Side-chain replacements in a nanobody modelled against PCu(A)C

The target is PCu(A)C, a bacterial copper chaperone. The site considered here is a surface of β-strands and adjoining loops, and the binder is a 115-residue nanobody. All structures are models, and every effect on binding is a prediction from evaluating their interfaces, with nothing measured.

Target sequence: MISSRALSAAFLTLAVLISPAVGHDFQAGSITINHPWSRATPPVAPVAGGYLTLTNDGGMADRLVSISSPLSERAEIHESTVIDGVASMRPVQNGIEIGAGKTVELQPGGIHIMFLKPSRPLKEGERFAATLVFEQAGTIDVEFAVQNMGARPEFANEHDGHGEAVQ

Starting nanobody: QVQLVESGGGLVQAGGSLRLSCAASGFTVSEVSPAWYRQAPGKEREWVAAIIRLNGETKYADSVKGRFTISRDNAKNTVYLQMNSLKPEDTAVYYCYVNLNRRYWGQGTQVTVSA

Structure prediction before any mutation:
């Protein structure tokens, strides 16, 4: 793979030019991290969302136990749920378990990452880095791709009111 | 070639301290997020601590917070794990870990904590 990539074929190098962060999939052992993405934010946003899919092809359960990014001093995992027709958002404690052979989606309106008080606004087409830590699979650096159009929570004001304020 | 060589393990009484070292070659430790993992007899490997390359932050498993400190010396290209207030349940083989183009694990160093 690597040595044969020395060829200067223009079309061959589109993805290879950024090998450590190529594509939208990342792999740590048996865990595939598919399509990390975020949404563009207003100039001053209290949070930025993080979304991705985790697939565990291994024979043992694993757990996403930590997320860090230079984008913000704190990243949290939250879950949006609807109980008796009422939407709520809660921090997810103890990380996210990914059972053997299972897939967990982090998406708007469900489990998602919140990057608190991002250090800059996010613009469509940007990328930002994060490190994911798994209980079994190890640590891995990933890139989130910032998109402009995505579903937004219909109850954004309650979500933007901070998880701690909702009790 | 990428190599990770752990050292500093041994037998220690509960309440004691040990400092593990992971000498790295074939890459620069500041370019990665190095981590320590451990595996106790009959158990699955578990994460212990990491240094996050992107912002320099250190992270710890709940079971070791306040007792263990991960650090690095870029001049020596070495990652450390200072283990204080050791408990019998800290008994394990400790592995240094990095992710570059693939996952790399050291050979491990045994830590045994006696009651």
């Amino acid at each position: 793979m690597i040595s044969s990539r020395a060829l200067s074929a223009a079309f061959l190098t589109l993805a290879v030019l950024i090998s450590p962060a190529v594509g939208h999939d990342f792999q740590a052992g048996s865990i595939t991290i598919n399509h990390p993405w975020s949404r563009a934010t207003p100039p001053v946003a209290p949070v930025a969302g993080g979304y991705l899919t985790l697939t565990n092809d291994g024979g043992m359960a694993d757990r996403l136990v930590s997320i860090s990014s230079p984008l913000s001093e704190r990243a949290e995992i939250h879950e949006s749920t609807v109980i008796d027709g009422v939407a709520s958002m809660r921090p997810v404690q103890n990380g996210i378990e990914i059972g053997a052979g299972k897939t967990v989606e982090l998406q708007p309106g469900g489990i998602h990452i919140m990057f608190l008080k991002p250090s800059r606004p996010l613009k469509e087409g940007e990328r930002f880095a994060a490190t994911l830590v798994f209980e079994q699979a190890g640590t891995i650096d990933v890139e989130f791709a910032v998109q402009n159009m995505g579903a937004r929570p219909e109850f954004a004001n309650e979500h933007d009111g901070h998880g701690e304020a909702v009790q | 070639q990428v190599q990770l060589v752990e050292s500093g393990g041994g037998l220690v009484q509960a309440g004691g301290s040990l400092r593990l070292s992971c000498a790295a070659s074939g890459f620069t430790v500041s370019e990665v997020s190095p981590a320590w993992y451990r595996q106790a007899p009959g158990k699955e490997r578990e994460w212990v601590a990491a240094i996050i390359r992107l912002n320099g932050e250190t992270k710890y498993a709940d079971s070791v917070k306040g007792r263990f400190t991960i650090s690095r010396d870029n001049a020596k290209n070495t990652v450390y794990l200072q283990m204080n207030s050791l408990k019998p349940e800290d008994t394990a083989v400790y592995y240094c870990y990095v992710n570059l183009n693939r996952r790399y694990w050291g050979q491990g160093t045994q830590v045994t904590v006696s009651a």

Nanobody residues are numbered sequentially along the chain, without an antibody numbering scheme. Each mutant is made from, and compared with, the best design so far, called the incumbent. The first incumbent is the starting nanobody, which has no reliable placement on the target.

1. Replacing serine 33 with threonine in CDR1 and arginine 53 with glycine in CDR2 is disfavored by the calculation. The pair adds a methyl group to one loop and strips a charged side chain from the other. Neither design docks convincingly, so contacts cannot explain the difference.

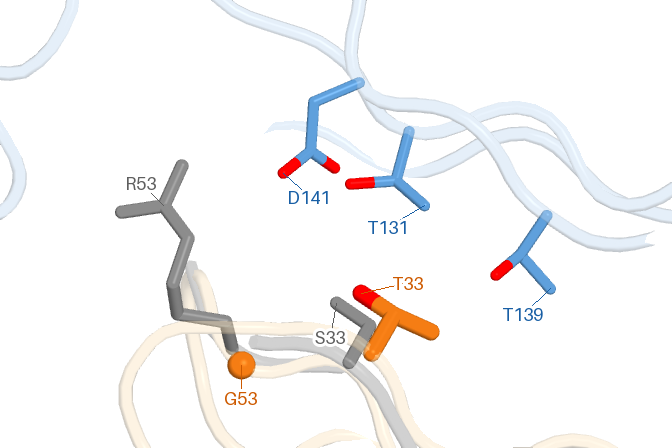
Serine 33 to threonine and arginine 53 to glycine with target Thr131, Thr139 and Asp141; old side chains are gray, new ones orange and target residues blue. The close-ups each come from a single predicted structure, whose polar contacts are dashed; the text follows the consensus of the predictions, so the two can differ.

2. Serine 33 to arginine, with isoleucine 52 to threonine in CDR2, is also disfavored. CDR1 gains a long cationic side chain and CDR2 becomes more polar, but the binding position remains uncertain.

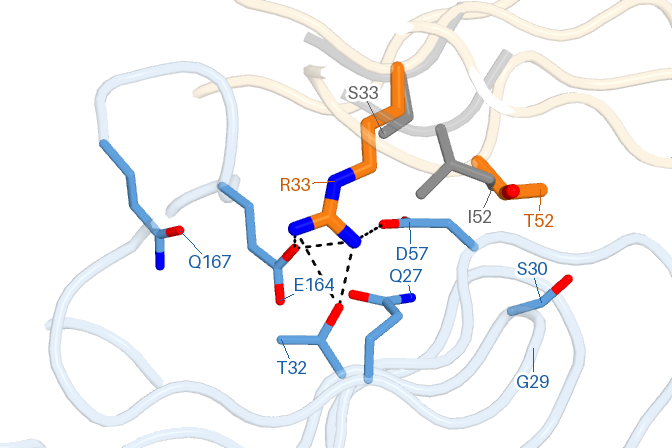
Serine 33 to arginine and isoleucine 52 to threonine, with the old binder overlaid on the new pose and target Gln27, Gly29, Ser30 and Thr32.

3. Asparagine 55 and lysine 59, both in CDR2, each become histidine, and the calculation disfavors the result. Imidazole rings take the place of an amide and a flexible amine, without yielding an interface dependable enough to interpret.

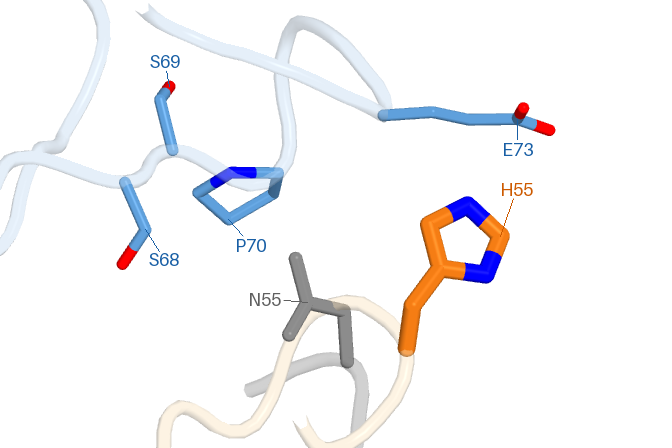
Asparagine 55 to histidine with target Ser68, Ser69, Pro70 and Glu73.

4. Leucine 54 to alanine in CDR2, combined with arginine 103 to lysine in CDR3, is disfavored. The first removes hydrophobic bulk, while the second keeps the charge but reduces hydrogen-bonding capacity. No credible complex emerges.

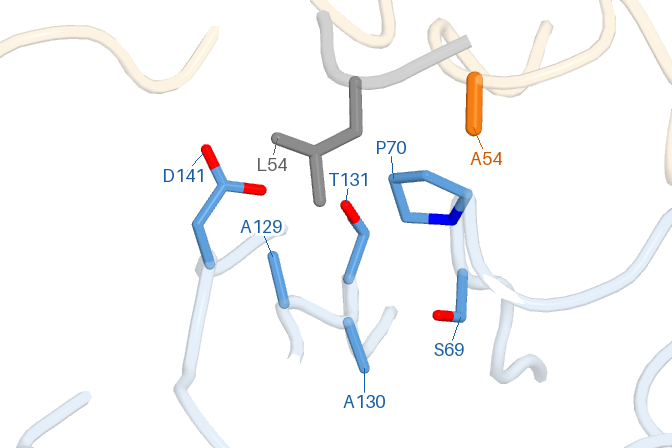
Leucine 54 to alanine with target Pro70, Ala129, Ala130 and Asp141.

5. The mutant carrying asparagine 55 to valine and arginine 103 to tyrosine is disfavored by the calculation. Both positions become more hydrophobic, yet the nanobody still finds no settled orientation. The starting design remains the incumbent.

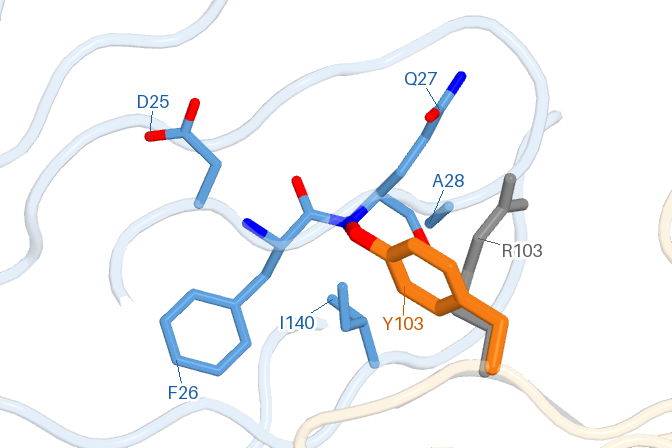
Arginine 103 to tyrosine, with the old binder overlaid on the new pose and target Phe26, Gln27, Ala28 and Ile140.

6. Serine 33 to threonine, on its own, is favored and becomes the incumbent. The model now has a well-defined interface, in which Thr33 rests against target Thr139. The added methyl group plausibly supplies packing that serine cannot. Because mutant 1 also contains this threonine, its setback points to the replacement of Arg53 by glycine.

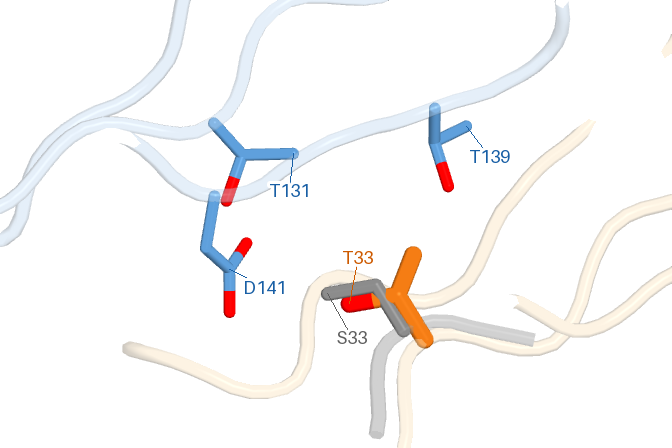
Serine 33 to threonine with target Thr131, Thr139 and Asp141.

7. Changing leucine 54 to glycine is strongly disfavored by the calculation. In the incumbent, Leu54 lies against target Pro70, Ala129, Ala130 and Asp141, a largely nonpolar patch. With glycine the defined interface disappears, suggesting that covering this patch helps anchor CDR2, although added backbone flexibility may also matter.

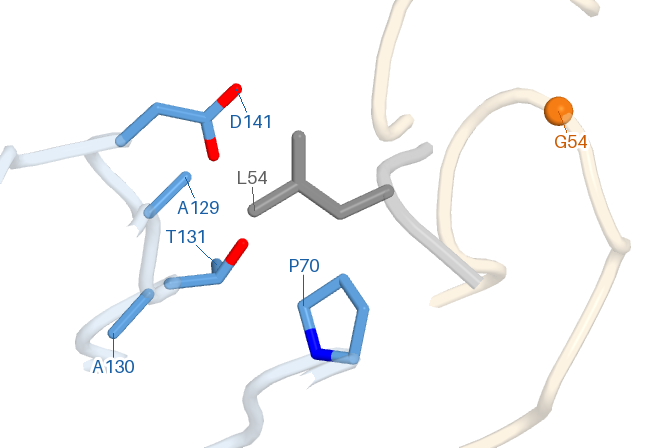
Leucine 54 to glycine, overlaid on the earlier pose, with target Pro70, Ala129, Ala130 and Asp141.

8. Threonine 33 to histidine together with leucine 54 to serine is heavily disfavored. The nanobody no longer docks reliably. Histidine may be too bulky beside target Thr139, and serine too small and polar for the Pro70 patch, but the two effects cannot be separated.

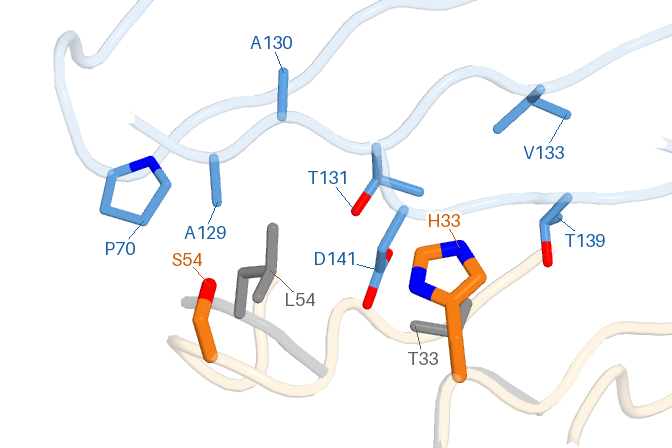
Threonine 33 to histidine and leucine 54 to serine, overlaid on the earlier pose, with target Pro70, Ala129, Thr139 and Asp141.

9. Leucine 54 to alanine and arginine 103 to lysine, now on the Thr33 background, are strongly disfavored. The incumbent's Arg103 touches target Gly29 and hydrogen-bonds to the backbone of target Ala137. The mutant alters this contact while shortening the side chain on the Pro70 patch, and either could account for its uncertain placement.

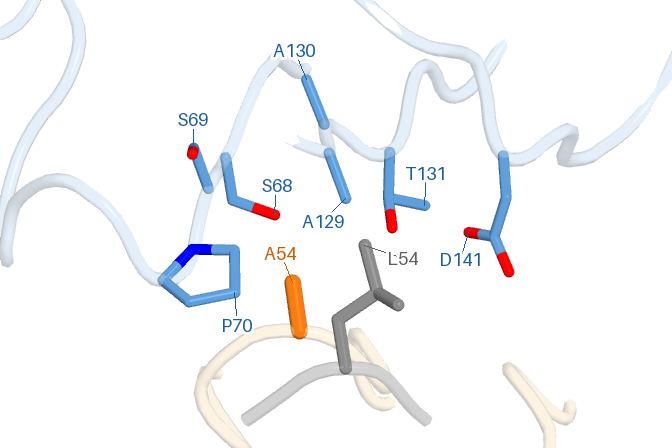
Leucine 54 to alanine with target Ser68, Pro70, Ala129 and Asp141.

10. Tyrosine 97 to glutamate and arginine 103 to glutamine, both in CDR3, are strongly favored by the calculation and are carried forward. Tyr97 packs against target Gly138 and Thr139 and hydrogen-bonds to the Thr139 backbone. Glu97 keeps that bond and the Gly138 contact, and adds a bond to the Thr139 side chain. Gln103 packs against target Ala28 and bonds to the backbone of target Gly29, Ala137 and Thr139. Binder Trp105 now meets target Gly138, while binder Asn55 and Glu57 lose their bonds to target Ser68. Exposed backbone probably suits a carboxylate, which accepts hydrogen bonds, and an amide, which also donates them. The credit belongs to the pair.

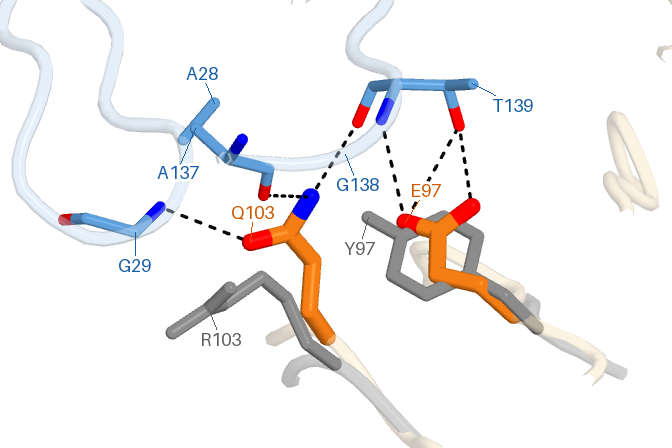
Tyrosine 97 to glutamate and arginine 103 to glutamine with target Ala28, Gly29, Ala137, Gly138 and Thr139.

11. The calculation strongly disfavors alanine 35 to threonine in CDR1 combined with glutamate 97 to serine. Ala35 only grazes target Thr139, whereas Glu97 is hydrogen-bonded to it, and the mutant has no dependable interface. Serine may be too short to make those bonds, or threonine may crowd the approach.

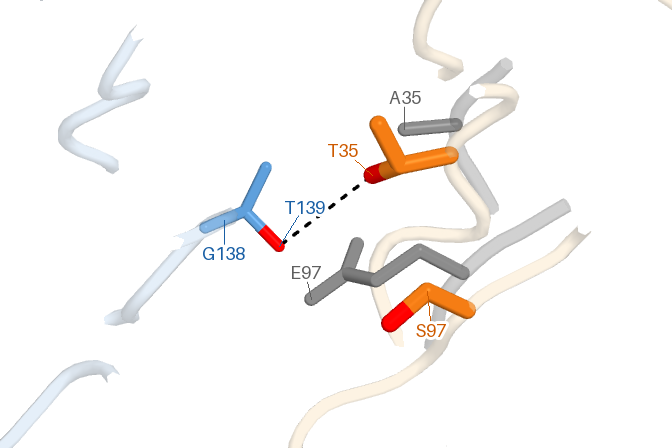
Alanine 35 to threonine and glutamate 97 to serine with target Gly138 and Thr139.

12. Leucine 54 to threonine, paired with asparagine 99 to arginine in CDR3, is disfavored by a wide margin. The incumbent's Asn99 hydrogen-bonds to the backbone of target Thr139, at a distance that may not suit the much longer arginine. Threonine also offers the Pro70 patch less nonpolar surface. The docking becomes uncertain.

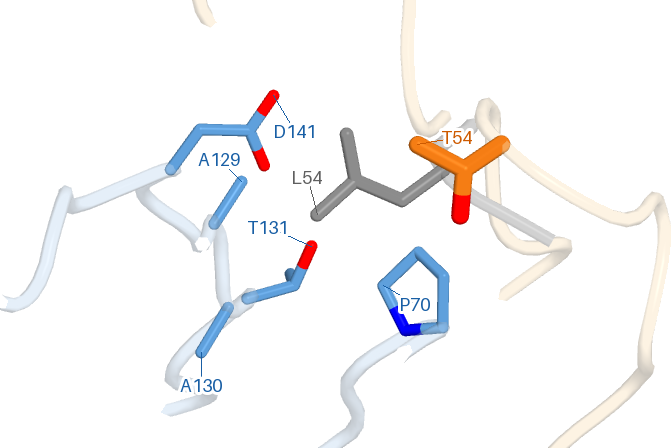
Leucine 54 to threonine, overlaid on the earlier pose, with target Pro70, Ala129, Ala130 and Asp141.

13. Returning threonine 33 to serine while changing leucine 54 to lysine is strongly disfavored. The mutant gives up the methyl group beside target Thr139 and introduces a charge where leucine meets mostly nonpolar residues. Despite the possible attraction of lysine to target Asp141, no convincing complex forms.

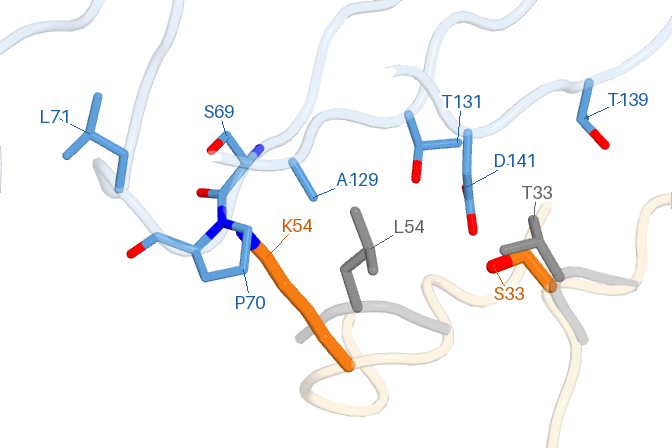
Threonine 33 to serine and leucine 54 to lysine, overlaid on the earlier pose, with target Pro70, Ala129, Thr139 and Asp141.

14. Leucine 100 to arginine in CDR3 is favored by the calculation, giving a new incumbent. Neither side chain touches the target consistently, and binder Gln103 loses its packing against target Ala28 and its bond to the Gly29 backbone. The contacts do not explain the gain.

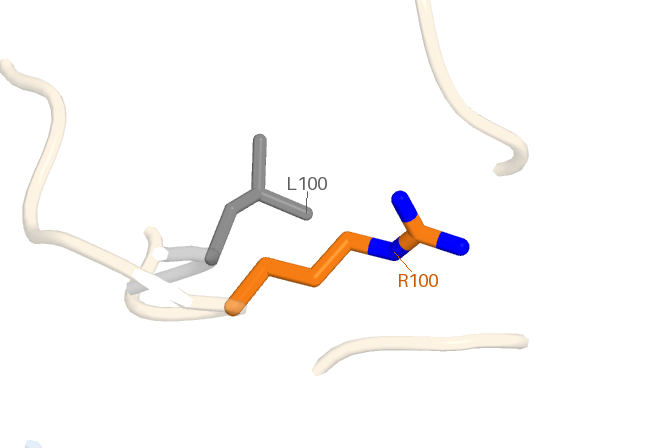
Leucine 100 to arginine, with no target residue near enough to be drawn.

15. Glutamine 103 to lysine is sharply disfavored. Lysine keeps the hydrogen bond to the backbone of target Ala137 and adds packing against target Ala28, Ala137 and Gly138. Binder Arg45 and Glu57 also gain bonds to target Gln136 and Ser68, respectively. However, framework Tyr37 loses its packing against target Gln136 and its bond to the Gly138 backbone, and framework Trp47 loses its main-chain pairing with target Glu135. The lysine may shift the nanobody enough that these losses outweigh the gains.

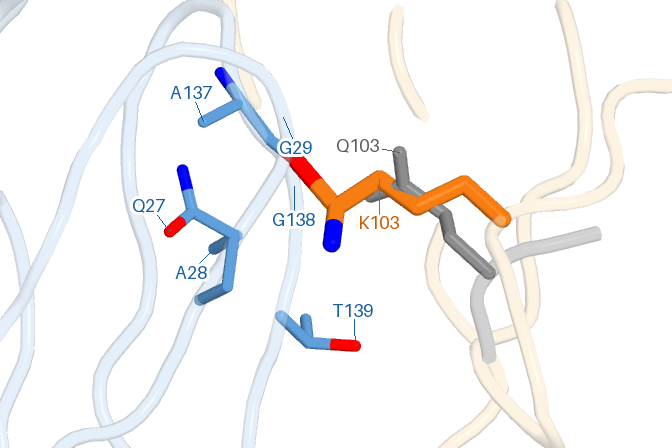
Glutamine 103 to lysine with target Ala28, Gly29, Ala137 and Gly138.

16. Alanine 35 to leucine with leucine 54 to isoleucine is strongly disfavored by the calculation. The mutant cannot be placed with confidence. A leucine may not fit where Ala35 skims target Thr139, or β-branched isoleucine may match the Pro70 patch poorly despite its similar hydrophobicity.

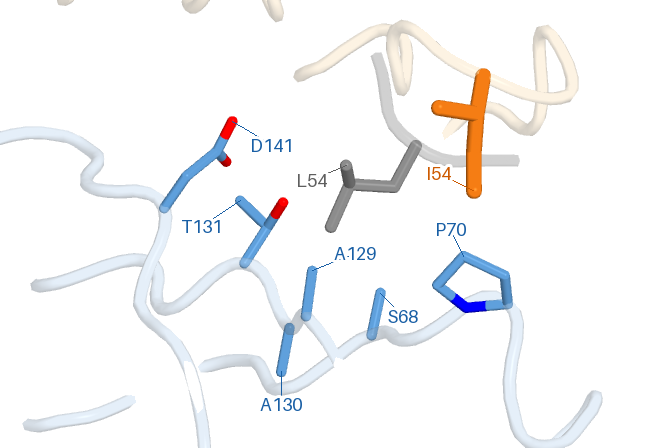
Leucine 54 to isoleucine, overlaid on the earlier pose, with target Ser68, Pro70, Ala129 and Asp141.

17. Arginine 53 to tyrosine and leucine 54 to phenylalanine are favored together and are retained. Arg53 forms a salt bridge with target Asp141, whereas Tyr53 packs against that residue. Phe54 keeps the contact with target Pro70 but trades Ala129, Ala130 and Asp141 for Ser68 and Ser69. Binder Thr33 switches from target Thr139 to Thr131, and binder Asn99 and Gln103 gain bonds to the backbone of target Gln27 and Gly29, respectively. Contacts of framework Glu46 and Trp47 with target Glu135 are partly lost. The flat rings plausibly cover this surface well, though neither is tested alone.

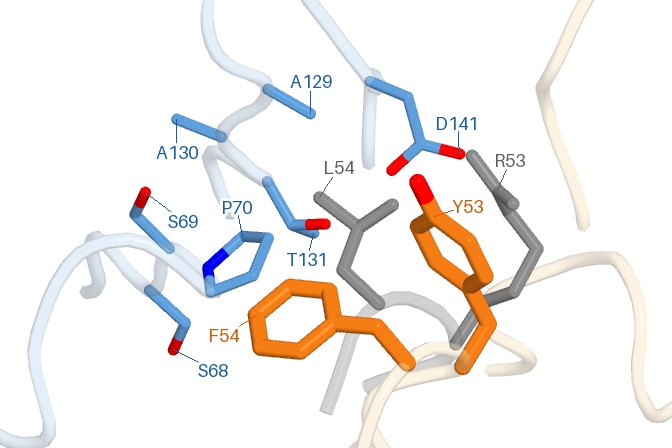
Arginine 53 to tyrosine and leucine 54 to phenylalanine with target Ser68, Ser69, Pro70 and Asp141.

Mutant 17 is the best design overall and is strongly favored over the start. It carries Thr33, Tyr53, Phe54, Glu97, Arg100 and Gln103, and in its confidently modelled interface Arg100 forms a salt bridge with target Asp141.

Final nanobody: QVQLVESGGGLVQAGGSLRLSCAASGFTVSEVTPAWYRQAPGKEREWVAAIIYFNGETKYADSVKGRFTISRDNAKNTVYLQMNSLKPEDTAVYYCEVNRNRQYWGQGTQVTVSA

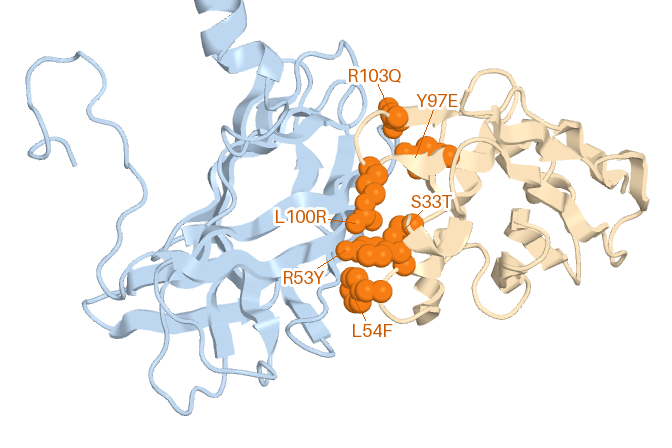
The whole final complex, with the target pale blue, the binder pale orange and side chains that differ from the start as orange spheres.

Against this target, the predictions favor a binder that combines hydrogen bonds to exposed backbone with nonpolar packing. In CDR3, Glu97, Asn99 and Gln103 supply the acceptors and donors for target Gln27, Gly29, Ala137 and Thr139, and arginine is preferred to leucine at 100. Position 54 suits leucine or, alongside Tyr53, phenylalanine, covering target Pro70. Position 33 suits the compact, methyl-bearing threonine. The framework also carries part of the interface, with Tyr37, Glu44, Arg45, Trp47 and Trp105 lying along target residues 133 to 138, although Glu46 sits near the like charge of target Glu135.

The clearest replacements to avoid are glycine at 53 or 54 and lysine in place of Gln103. Small, polar or β-branched residues at 54, larger ones at 35, histidine or arginine at 33, serine at 97 and arginine at 99 also appear in disfavored mutants, but only alongside other replacements, so the predictions weigh less firmly against them.